An exposed β-strand poses a chemical problem for a binder, which must replace the water on its backbone with hydrogen bonds while also accommodating the polar and nonpolar side chains around it. The site studied here was such a strand, with its neighbouring loops, on a fimbrial protein from Erwinia, and the binder was a 74-residue minibinder. All structures and binding outcomes were computer predictions, and none was measured.

Target sequence: MNLIGTDINFHGTVVSLACSIAPGDERVLVDFQKVSTKDLYLNKRSSPIPFSIRLADCTTDVFNSVTVTFGGSKNKELPNHLAIVADSPGGAAGVGIGLQMQNGNSIELNKASPAMLLSTGKMSLNFRAFLQGEPDALKNGAIQYGPFTAVANYTLHYQ

Starting binder sequence: LRLRYYEFPAKKKSKVKIKINGKEAVEIEIDASKKEQKEVVVNGVIIVVYVNKDGNIVVLVSSDDEVEVKVTAQ

Predicted starting complex, target first:
Amino acid sequence: MNLIGTDINFHGTVVSLACSIAPGDERVLVDFQKVSTKDLYLNKRSSPIPFSIRLADCTTDVFNSVTVTFGGSKNKELPNHLAIVADSPGGAAGVGIGLQMQNGNSIELNKASPAMLLSTGKMSLNFRAFLQGEPDALKNGAIQYGPFTAVANYTLHYQ
Amino acid sequence: LRLRYYEFPAKKKSKVKIKINGKEAVEIEIDASKKEQKEVVVNGVIIVVYVNKDGNIVVLVSSDDEVEVKVTAQ
């Protein structure tokens, strides 16, 4: 007998040594809802929307701190902004997604955040996201509206 | 979901490459001489990389997709 396809999630030990990512936060959703192209032309960027990465079951027995690094496909004109994918051909275009710390400081993609101290139990890592008009699209009136998605990956580094 | 456990001997800095469904999903650098752990989330897949007490790199991946894990020294 081999153990092909046996699900071991039932035995329940897939837990990080420092914290667990809260259920559901393996796919954190940031819903910009509707952002007006007029607002993007006027302000160059949308109002930021808060989001969090929730950590549970944290312990400080081994590690004292955590950093976060965000990655994903980069916008072609904005190297520190995530690229979007229009839901339909000819749909949303001319924007990228910017990330900020909760205090509004810009986040560089692929660069570790400042270290944050771990707390025992539950804690949240708090951020903000916004839409940014691409320079060429803003200049040429070429922002296209429509539904879109974007995917970011993130790395938690415990030390 | 399937939990996959991989363990690799390591001496110092190593690069962990993970492919999901034949596509490169992430590269993770880990230093076996340091006390550190990384937890990477990509496309809803959680990947944990740490160094165990024997000095080996452990990679945990929870996914029903096809997963390849390779570790190389730097």

In the starting model, the binder's fourth strand paired with the target, with backbone hydrogen bonds from binder Q37, E39 and V41 to target Y158, L156 and Y154, respectively. Binder K35 and E36 lay at one end of this pairing and N43 at the other, while I46 and Y50 reached the target from the fifth strand. A script chose the substitutions, all in the binder. Each trial was built on and compared with the reference, the best design up to that point.

## Trial 1

Relative to the reference, Q37T, E39P, G44E and Y50F together were predicted to bind worse. The variant could not be placed reliably on the target. Proline lacks an amide hydrogen, so E39P plausibly disrupted the backbone pairing with target L156, although the other three substitutions may have contributed.

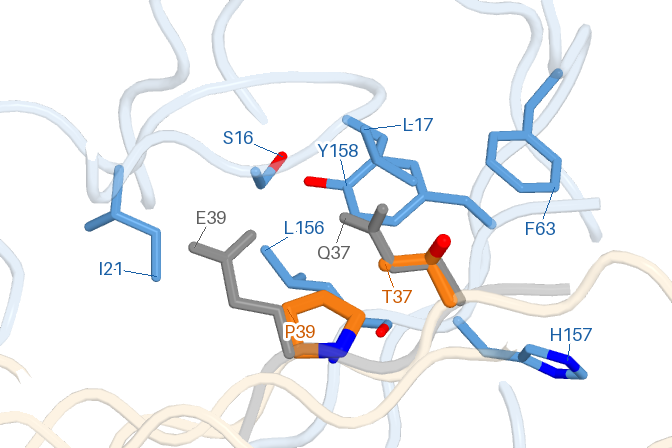
Q37T and E39P laid onto the earlier design's pose near target L17, L156 and Y158, with old side chains gray, new ones orange and target residues blue. These views use one predicted model apiece and draw its polar contacts as dashes; some don't hold up in repeat predictions, and the text doesn't count them.

## Trial 2

With E36F, Q37F, V41Y and S62N in place, predicted binding was weaker than for the reference. No dependable complex emerged. Binder E36 had hydrogen-bonded to target H157, Q37 had rested against target L17, F63 and Y158, and V41 against target E26 and Y154. Three aromatic rings may have crowded this surface, but their effects could not be separated. Binder S62 had made no consistent contact.

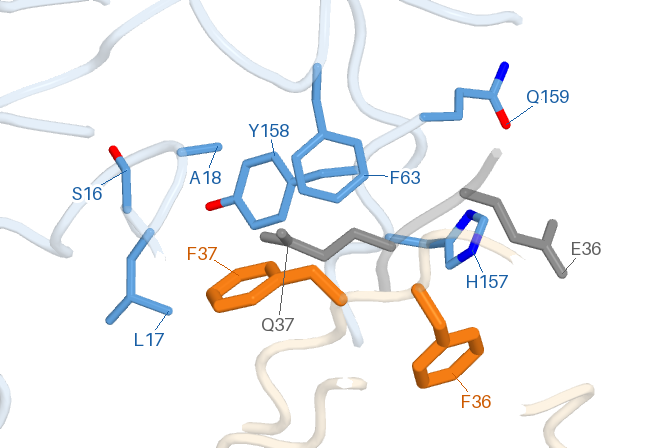
Q37F and E36F near target L17, F63, H157 and Y158.

## Trial 3

The predicted effect of N43L on binding was positive. In the loop after the pairing strand, the binder's asparagine had formed a hydrogen bond through its backbone to target R27, whereas leucine only grazed that residue. The contacts did not explain the gain. N43L was carried forward.

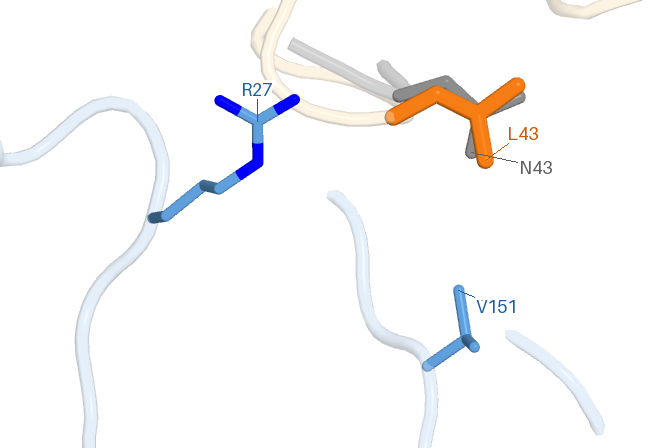
N43L near target R27 and V151.

## Trial 4

Y5I, E7D, K35I and Q37H made the binder inferior to the reference in predicted binding. Binder H37 kept the glutamine's contacts and added a hydrogen bond to the backbone of target A18, and I35 lay against target F63 as lysine had. Positions 5 and 7 contributed little before or after. Binder E36, however, no longer rested against target H157, so a disturbance at this end of the strand may have outweighed the new bond.

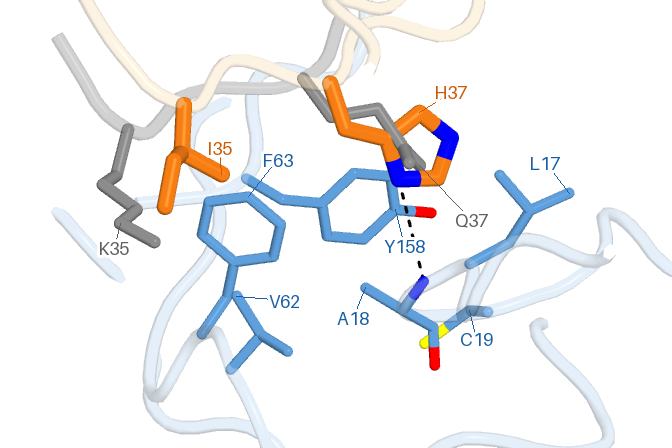
Q37H and K35I near target L17, A18, F63 and Y158.

## Trial 5

Introducing Y5Q, F8M, L43I and I46A gave a much weaker predicted binder. Its position on the target was uncertain. Binder I46 had covered target I21 and E26, whereas the other three positions had made marginal contact at most. Shrinking I46 to alanine, and so losing nonpolar surface, was a plausible but unisolated cause.

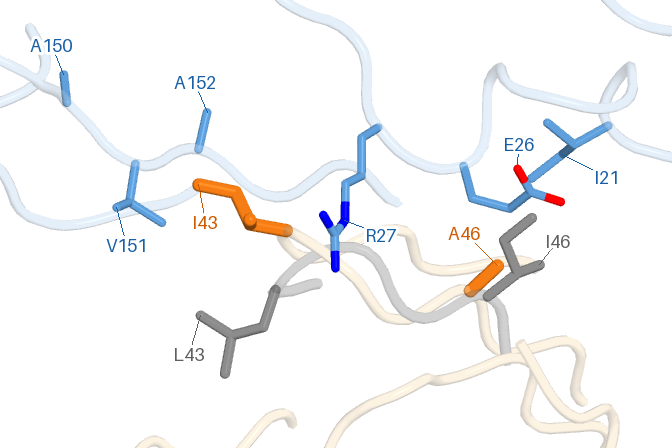
L43I and I46A near target I21, E26 and R27.

## Trial 6

The K38S and E39V variant was expected to bind about as well as the reference, and was not retained. Binder S38 hydrogen-bonded to target H157, which lysine had simply leaned against. V39 preserved the backbone pairing with target L156 but lost the side-chain contacts with target Y158. As the binder repositioned, its Q37 bonded to the backbone of target S16 and its L60 reached target V15, while its E36 lost the bond to H157. These gains and losses may have cancelled.

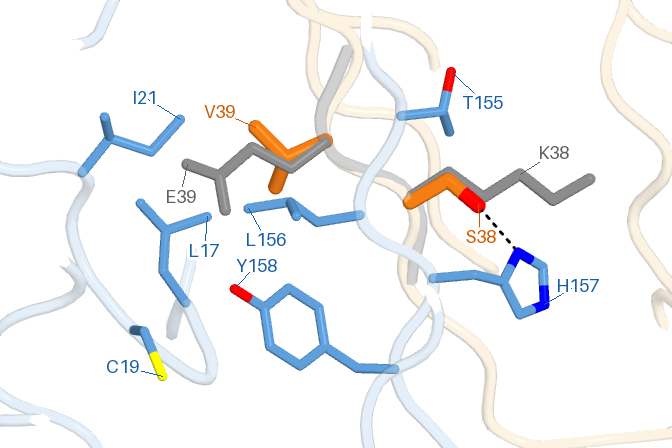
E39V and K38S near target L156, H157 and Y158.

## Trial 7

Compared with the reference, Q37F with I46F was predicted to bind far worse. The model found no convincing arrangement of the complex. Binder Q37 had fitted among target L17, F63 and Y158, and I46 against target I21 and E26. Although both sites had nonpolar character, one or both may have lacked room for a rigid phenyl ring.

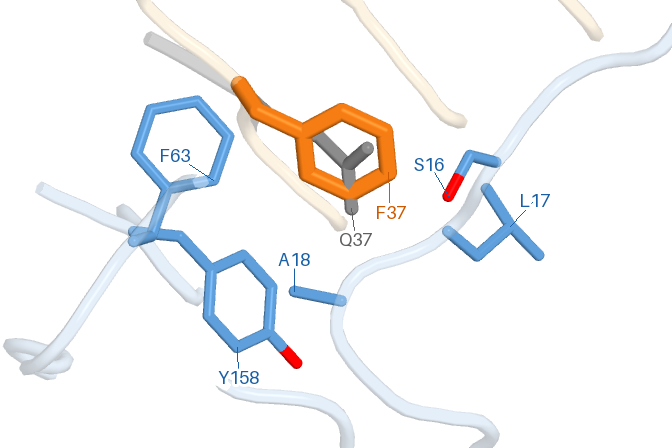
Q37F near target L17, F63 and Y158.

## Trial 8

With E36F alone, predicted binding was far weaker than for the reference. The binder could no longer be positioned with confidence. Its glutamate had both touched and hydrogen-bonded to target H157, and phenylalanine could not supply that bond. The lost polar contact, the added bulk or both probably accounted for the result, and may also have contributed in trial 2.

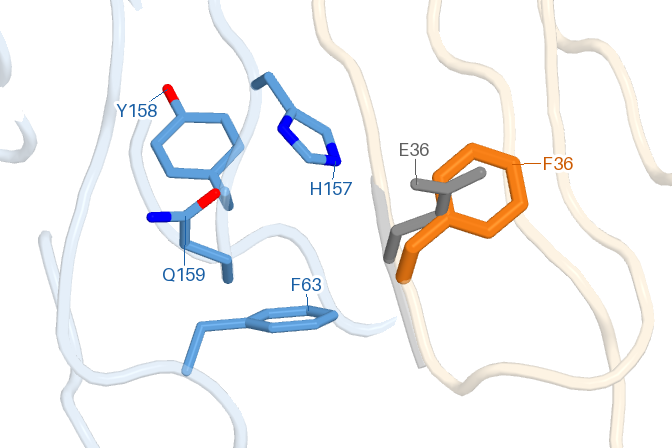
E36F near target F63, H157 and Y158.

## Trial 9

The combined effect of L3Q, E7Y, F8M and V41L on predicted binding was neutral, and the reference stood. Binder L41 kept valine's contacts with target E26 and Y154, including the backbone pairing, which suggested room for a slightly larger aliphatic group. The other three positions lost faint contacts with the target's N-terminal segment. The binder moved somewhat, and its K35 gained a hydrogen bond to the backbone of target V62.

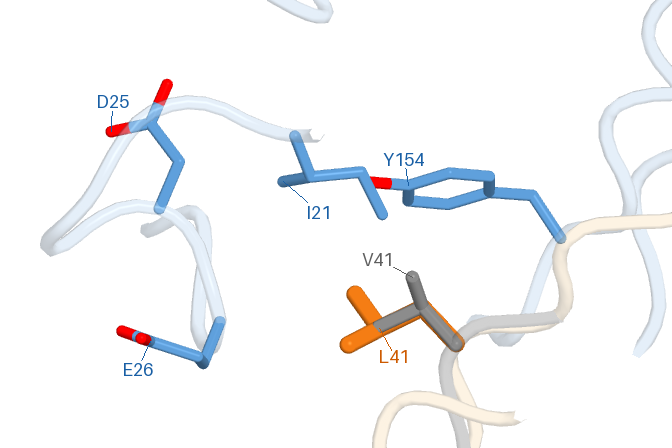
V41L near target I21, E26 and Y154.

## Trial 10

Y6P left the binder on par with the reference in predicted binding, and was not kept. The tyrosine, in the binder's first strand, had only brushed target I4, and proline made no lasting contact. This position appeared to contribute little to the interface.

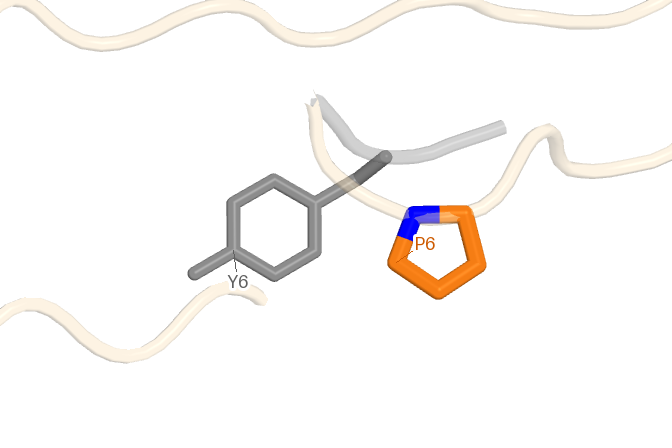
Y6P, with the old binder laid onto the new pose and no target residue close enough to be drawn.

## Trial 11

Swapping in V40T produced a design predicted to bind much like the reference, which was retained. Threonine, similar in shape to valine, kept the contact with target T155 and added a hydrogen bond to it. Binder K35 also bonded to the backbone of target V62. Such bonds may do little more than replace those made with water.

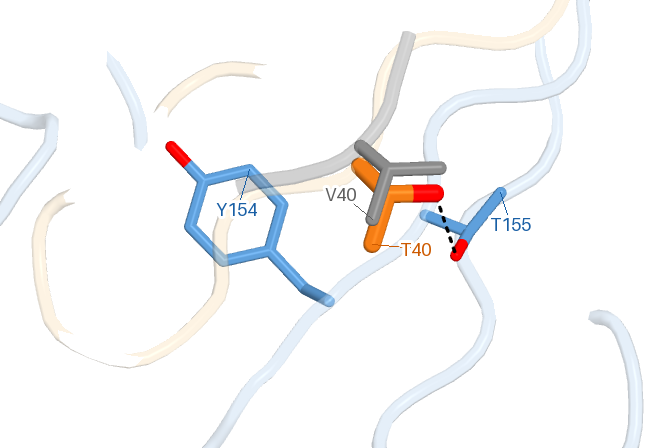
V40T near target Y154 and T155.

## Trial 12

The G44W variant was predicted to bind the target worse than the reference. No trustworthy binding mode was obtained. The binder's glycine had sat in a loop, just within reach of target E26 and R27. Tryptophan may have been too large there, or the turn may have needed glycine's backbone freedom, a reading also compatible with G44E in trial 1.

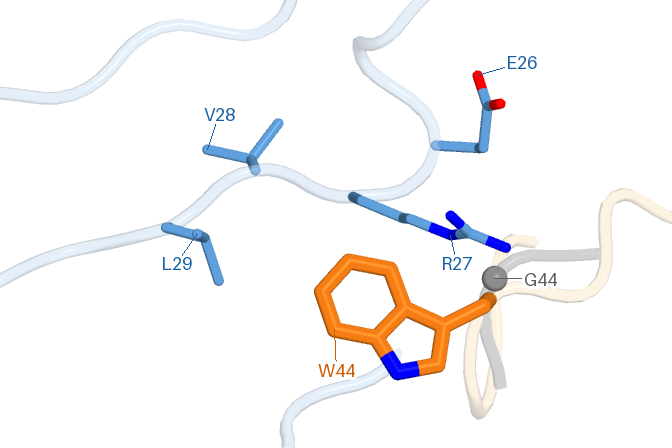
G44W near target E26 and R27.

## Trial 13

Against the reference, L3K with Y50F was predicted to bind far better. Binder Y50 had lain against target L17, whereas F50 met target V15, as did binder L60. Removing the hydroxyl may have let the ring settle into a more nonpolar setting. K3 lost leucine's slight contacts with target D7 and I8 and made no persistent new ones. Neither substitution was tested alone, so the credit remained shared, and both were carried forward.

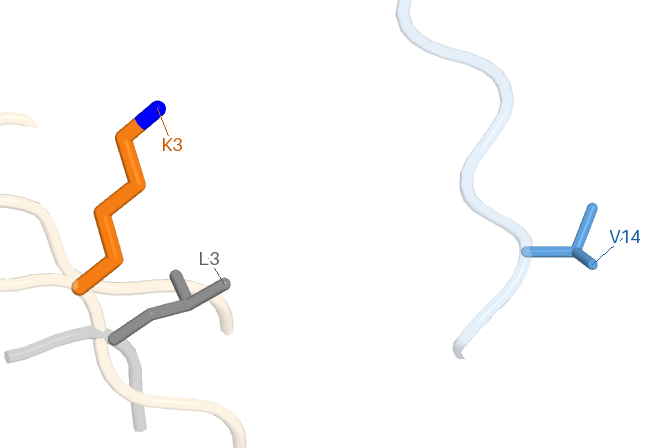
L3K near target V14.

## Trial 14

With R4G, Y5I, E7Q and E39Q in place, predicted binding was stronger than for the reference. Binder E39 had touched target I21 and hydrogen-bonded to target Y158. Q39 instead bonded to the backbone of target C19 and rested against Y158, still pairing with target L156. Unlike a carboxylate, an amide can donate a hydrogen bond, and it costs less to bury, which may have helped.

Binder I5 only skimmed target T13 and V15, where tyrosine had pressed against T13, and positions 4 and 7 stayed clear of the target. Binder Q37 and V40 lost side-chain contact with target Y158 and T155, respectively. No single cause was isolated, and all four substitutions were carried forward.

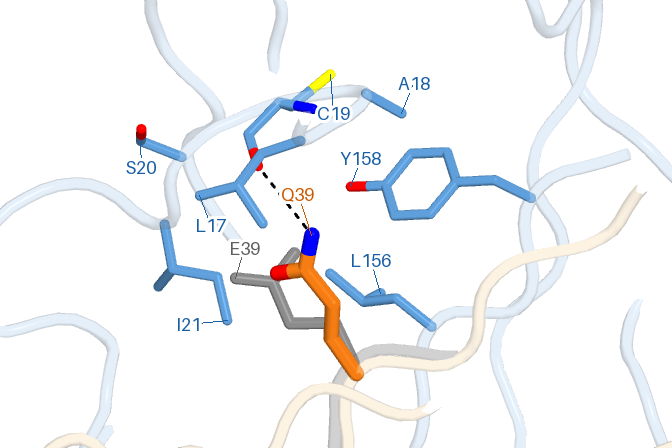
E39Q near target C19, I21, L156 and Y158.

## Trial 15

D54N had a neutral effect on predicted binding and was not adopted. Neither side chain engaged the target from this binder loop, so the negative charge there appeared unimportant.

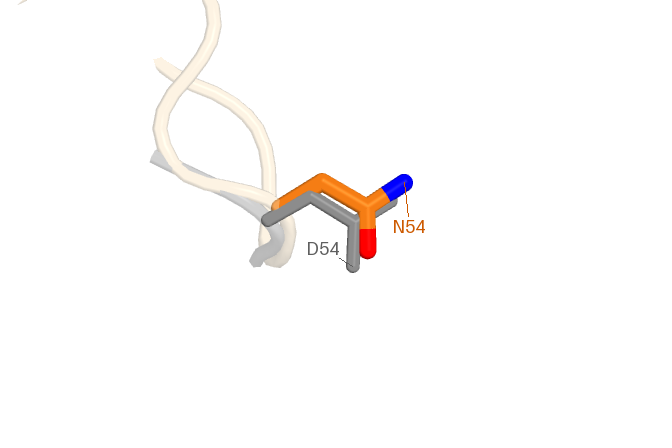
D54N, with no target residue close enough to be drawn.

## Trial 16

In predicted binding, K35P rendered the binder inferior to the reference. Its lysine had lain against target V62 and F63, whereas proline kept only a glancing contact with F63. Binder Q37 regained contact with target Y158, but this apparently did not offset the loss of lysine's reach or the stiffening of the loop.

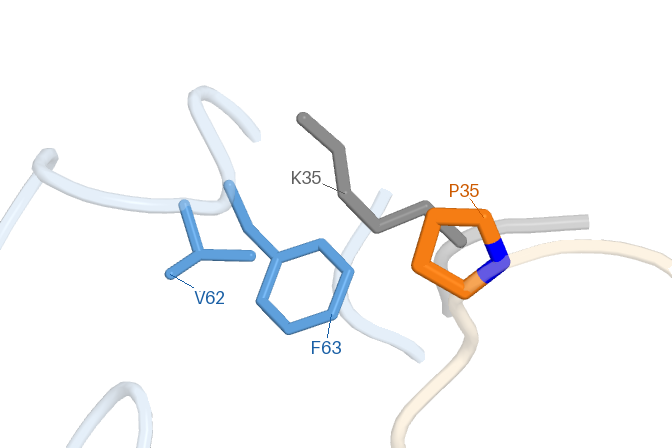
K35P near target V62 and F63.

## Trial 17

Introducing K38E yielded a far weaker predicted binder. Glutamate kept lysine's contact with target H157 and even added a hydrogen bond, so the contacts alone did not explain the loss. Uncharged serine had been tolerated here in trial 6, alongside E39V. The likelier difficulty was therefore the new negative charge, perhaps because binder E36 already presented a carboxylate to the same histidine.

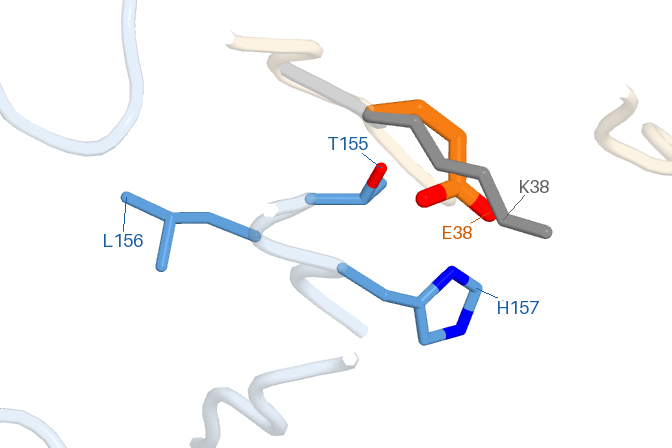
K38E near target T155, L156 and H157.

## Trial 18

The variant carrying V16I, Q39E, L43N and I46V was predicted to bind worse than the reference. Binder E39 exchanged the bond to the backbone of target C19 for one to target Y158 and touched target I21 and L156. N43 added a side-chain bond to target R27, V46 still met target I21 and E26, and position 16 stayed out of the interface. Binder G44 gained a backbone bond with target E26, and Q37 touched Y158 again. The added contacts did not explain the decline, but reversing two retained substitutions fitted the direction of trials 3 and 14.

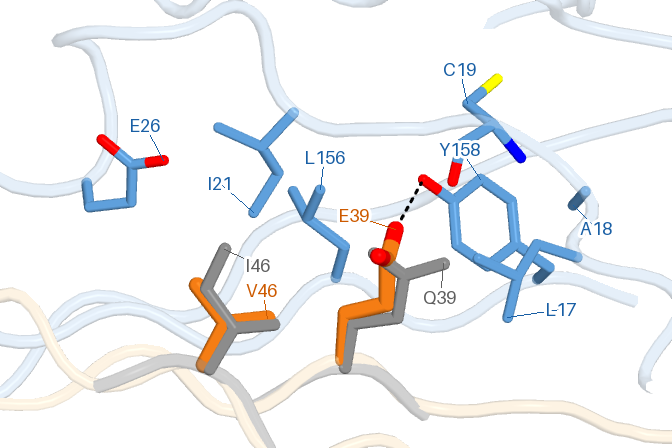
Q39E and I46V near target C19, I21, E26 and Y158.

## Final design and preferences of the site

The best design overall came from trial 14 and carried L3K, R4G, Y5I, E7Q, E39Q, N43L and Y50F. It was predicted to bind far better than the starting design, with a confidently modelled interface.

Final binder sequence: LRKGIYQFPAKKKSKVKIKINGKEAVEIEIDASKKEQKQVVVLGVIIVVFVNKDGNIVVLVSSDDEVEVKVTAQ

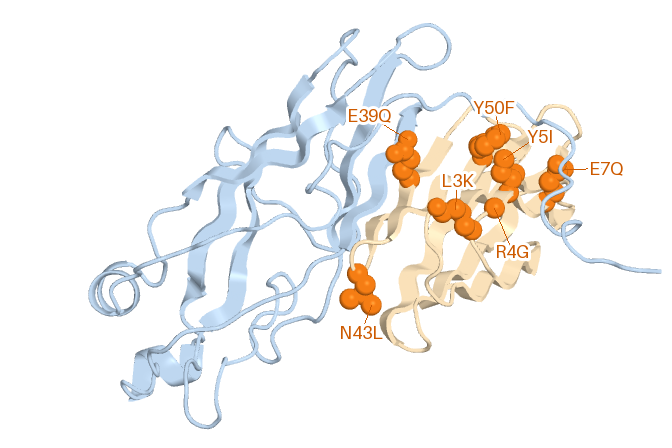
The final complex, with the target pale blue, the binder pale orange and side chains that differ from the start shown as orange spheres.

The predictions favored an intact strand pairing from binder positions 37, 39 and 41 to target Y158, L156 and Y154. Glutamine suited 37 and 39, where its amide could reach the backbone of target S16, A18 and C19, and valine or leucine suited 41. At one end, the preferred arrangement was a long K35 against target V62 and F63, a hydrogen-bonding E36 at target H157, and a non-acidic residue at 38. At the other it was leucine at 43 and glycine at 44. Nonpolar side chains completed the interface, with binder I46 against target I21, V48 against target L17 and F50 against target V15, although none of these was tested alone.

The predictions disfavored proline at binder position 35, phenylalanine at 36, glutamate at 38 and tryptophan at 44. On the weaker evidence of combined substitutions, they also argued against rings at 37, proline at 39, and a much smaller or larger residue at 46. An extra hydrogen bond was not in itself enough to improve predicted binding.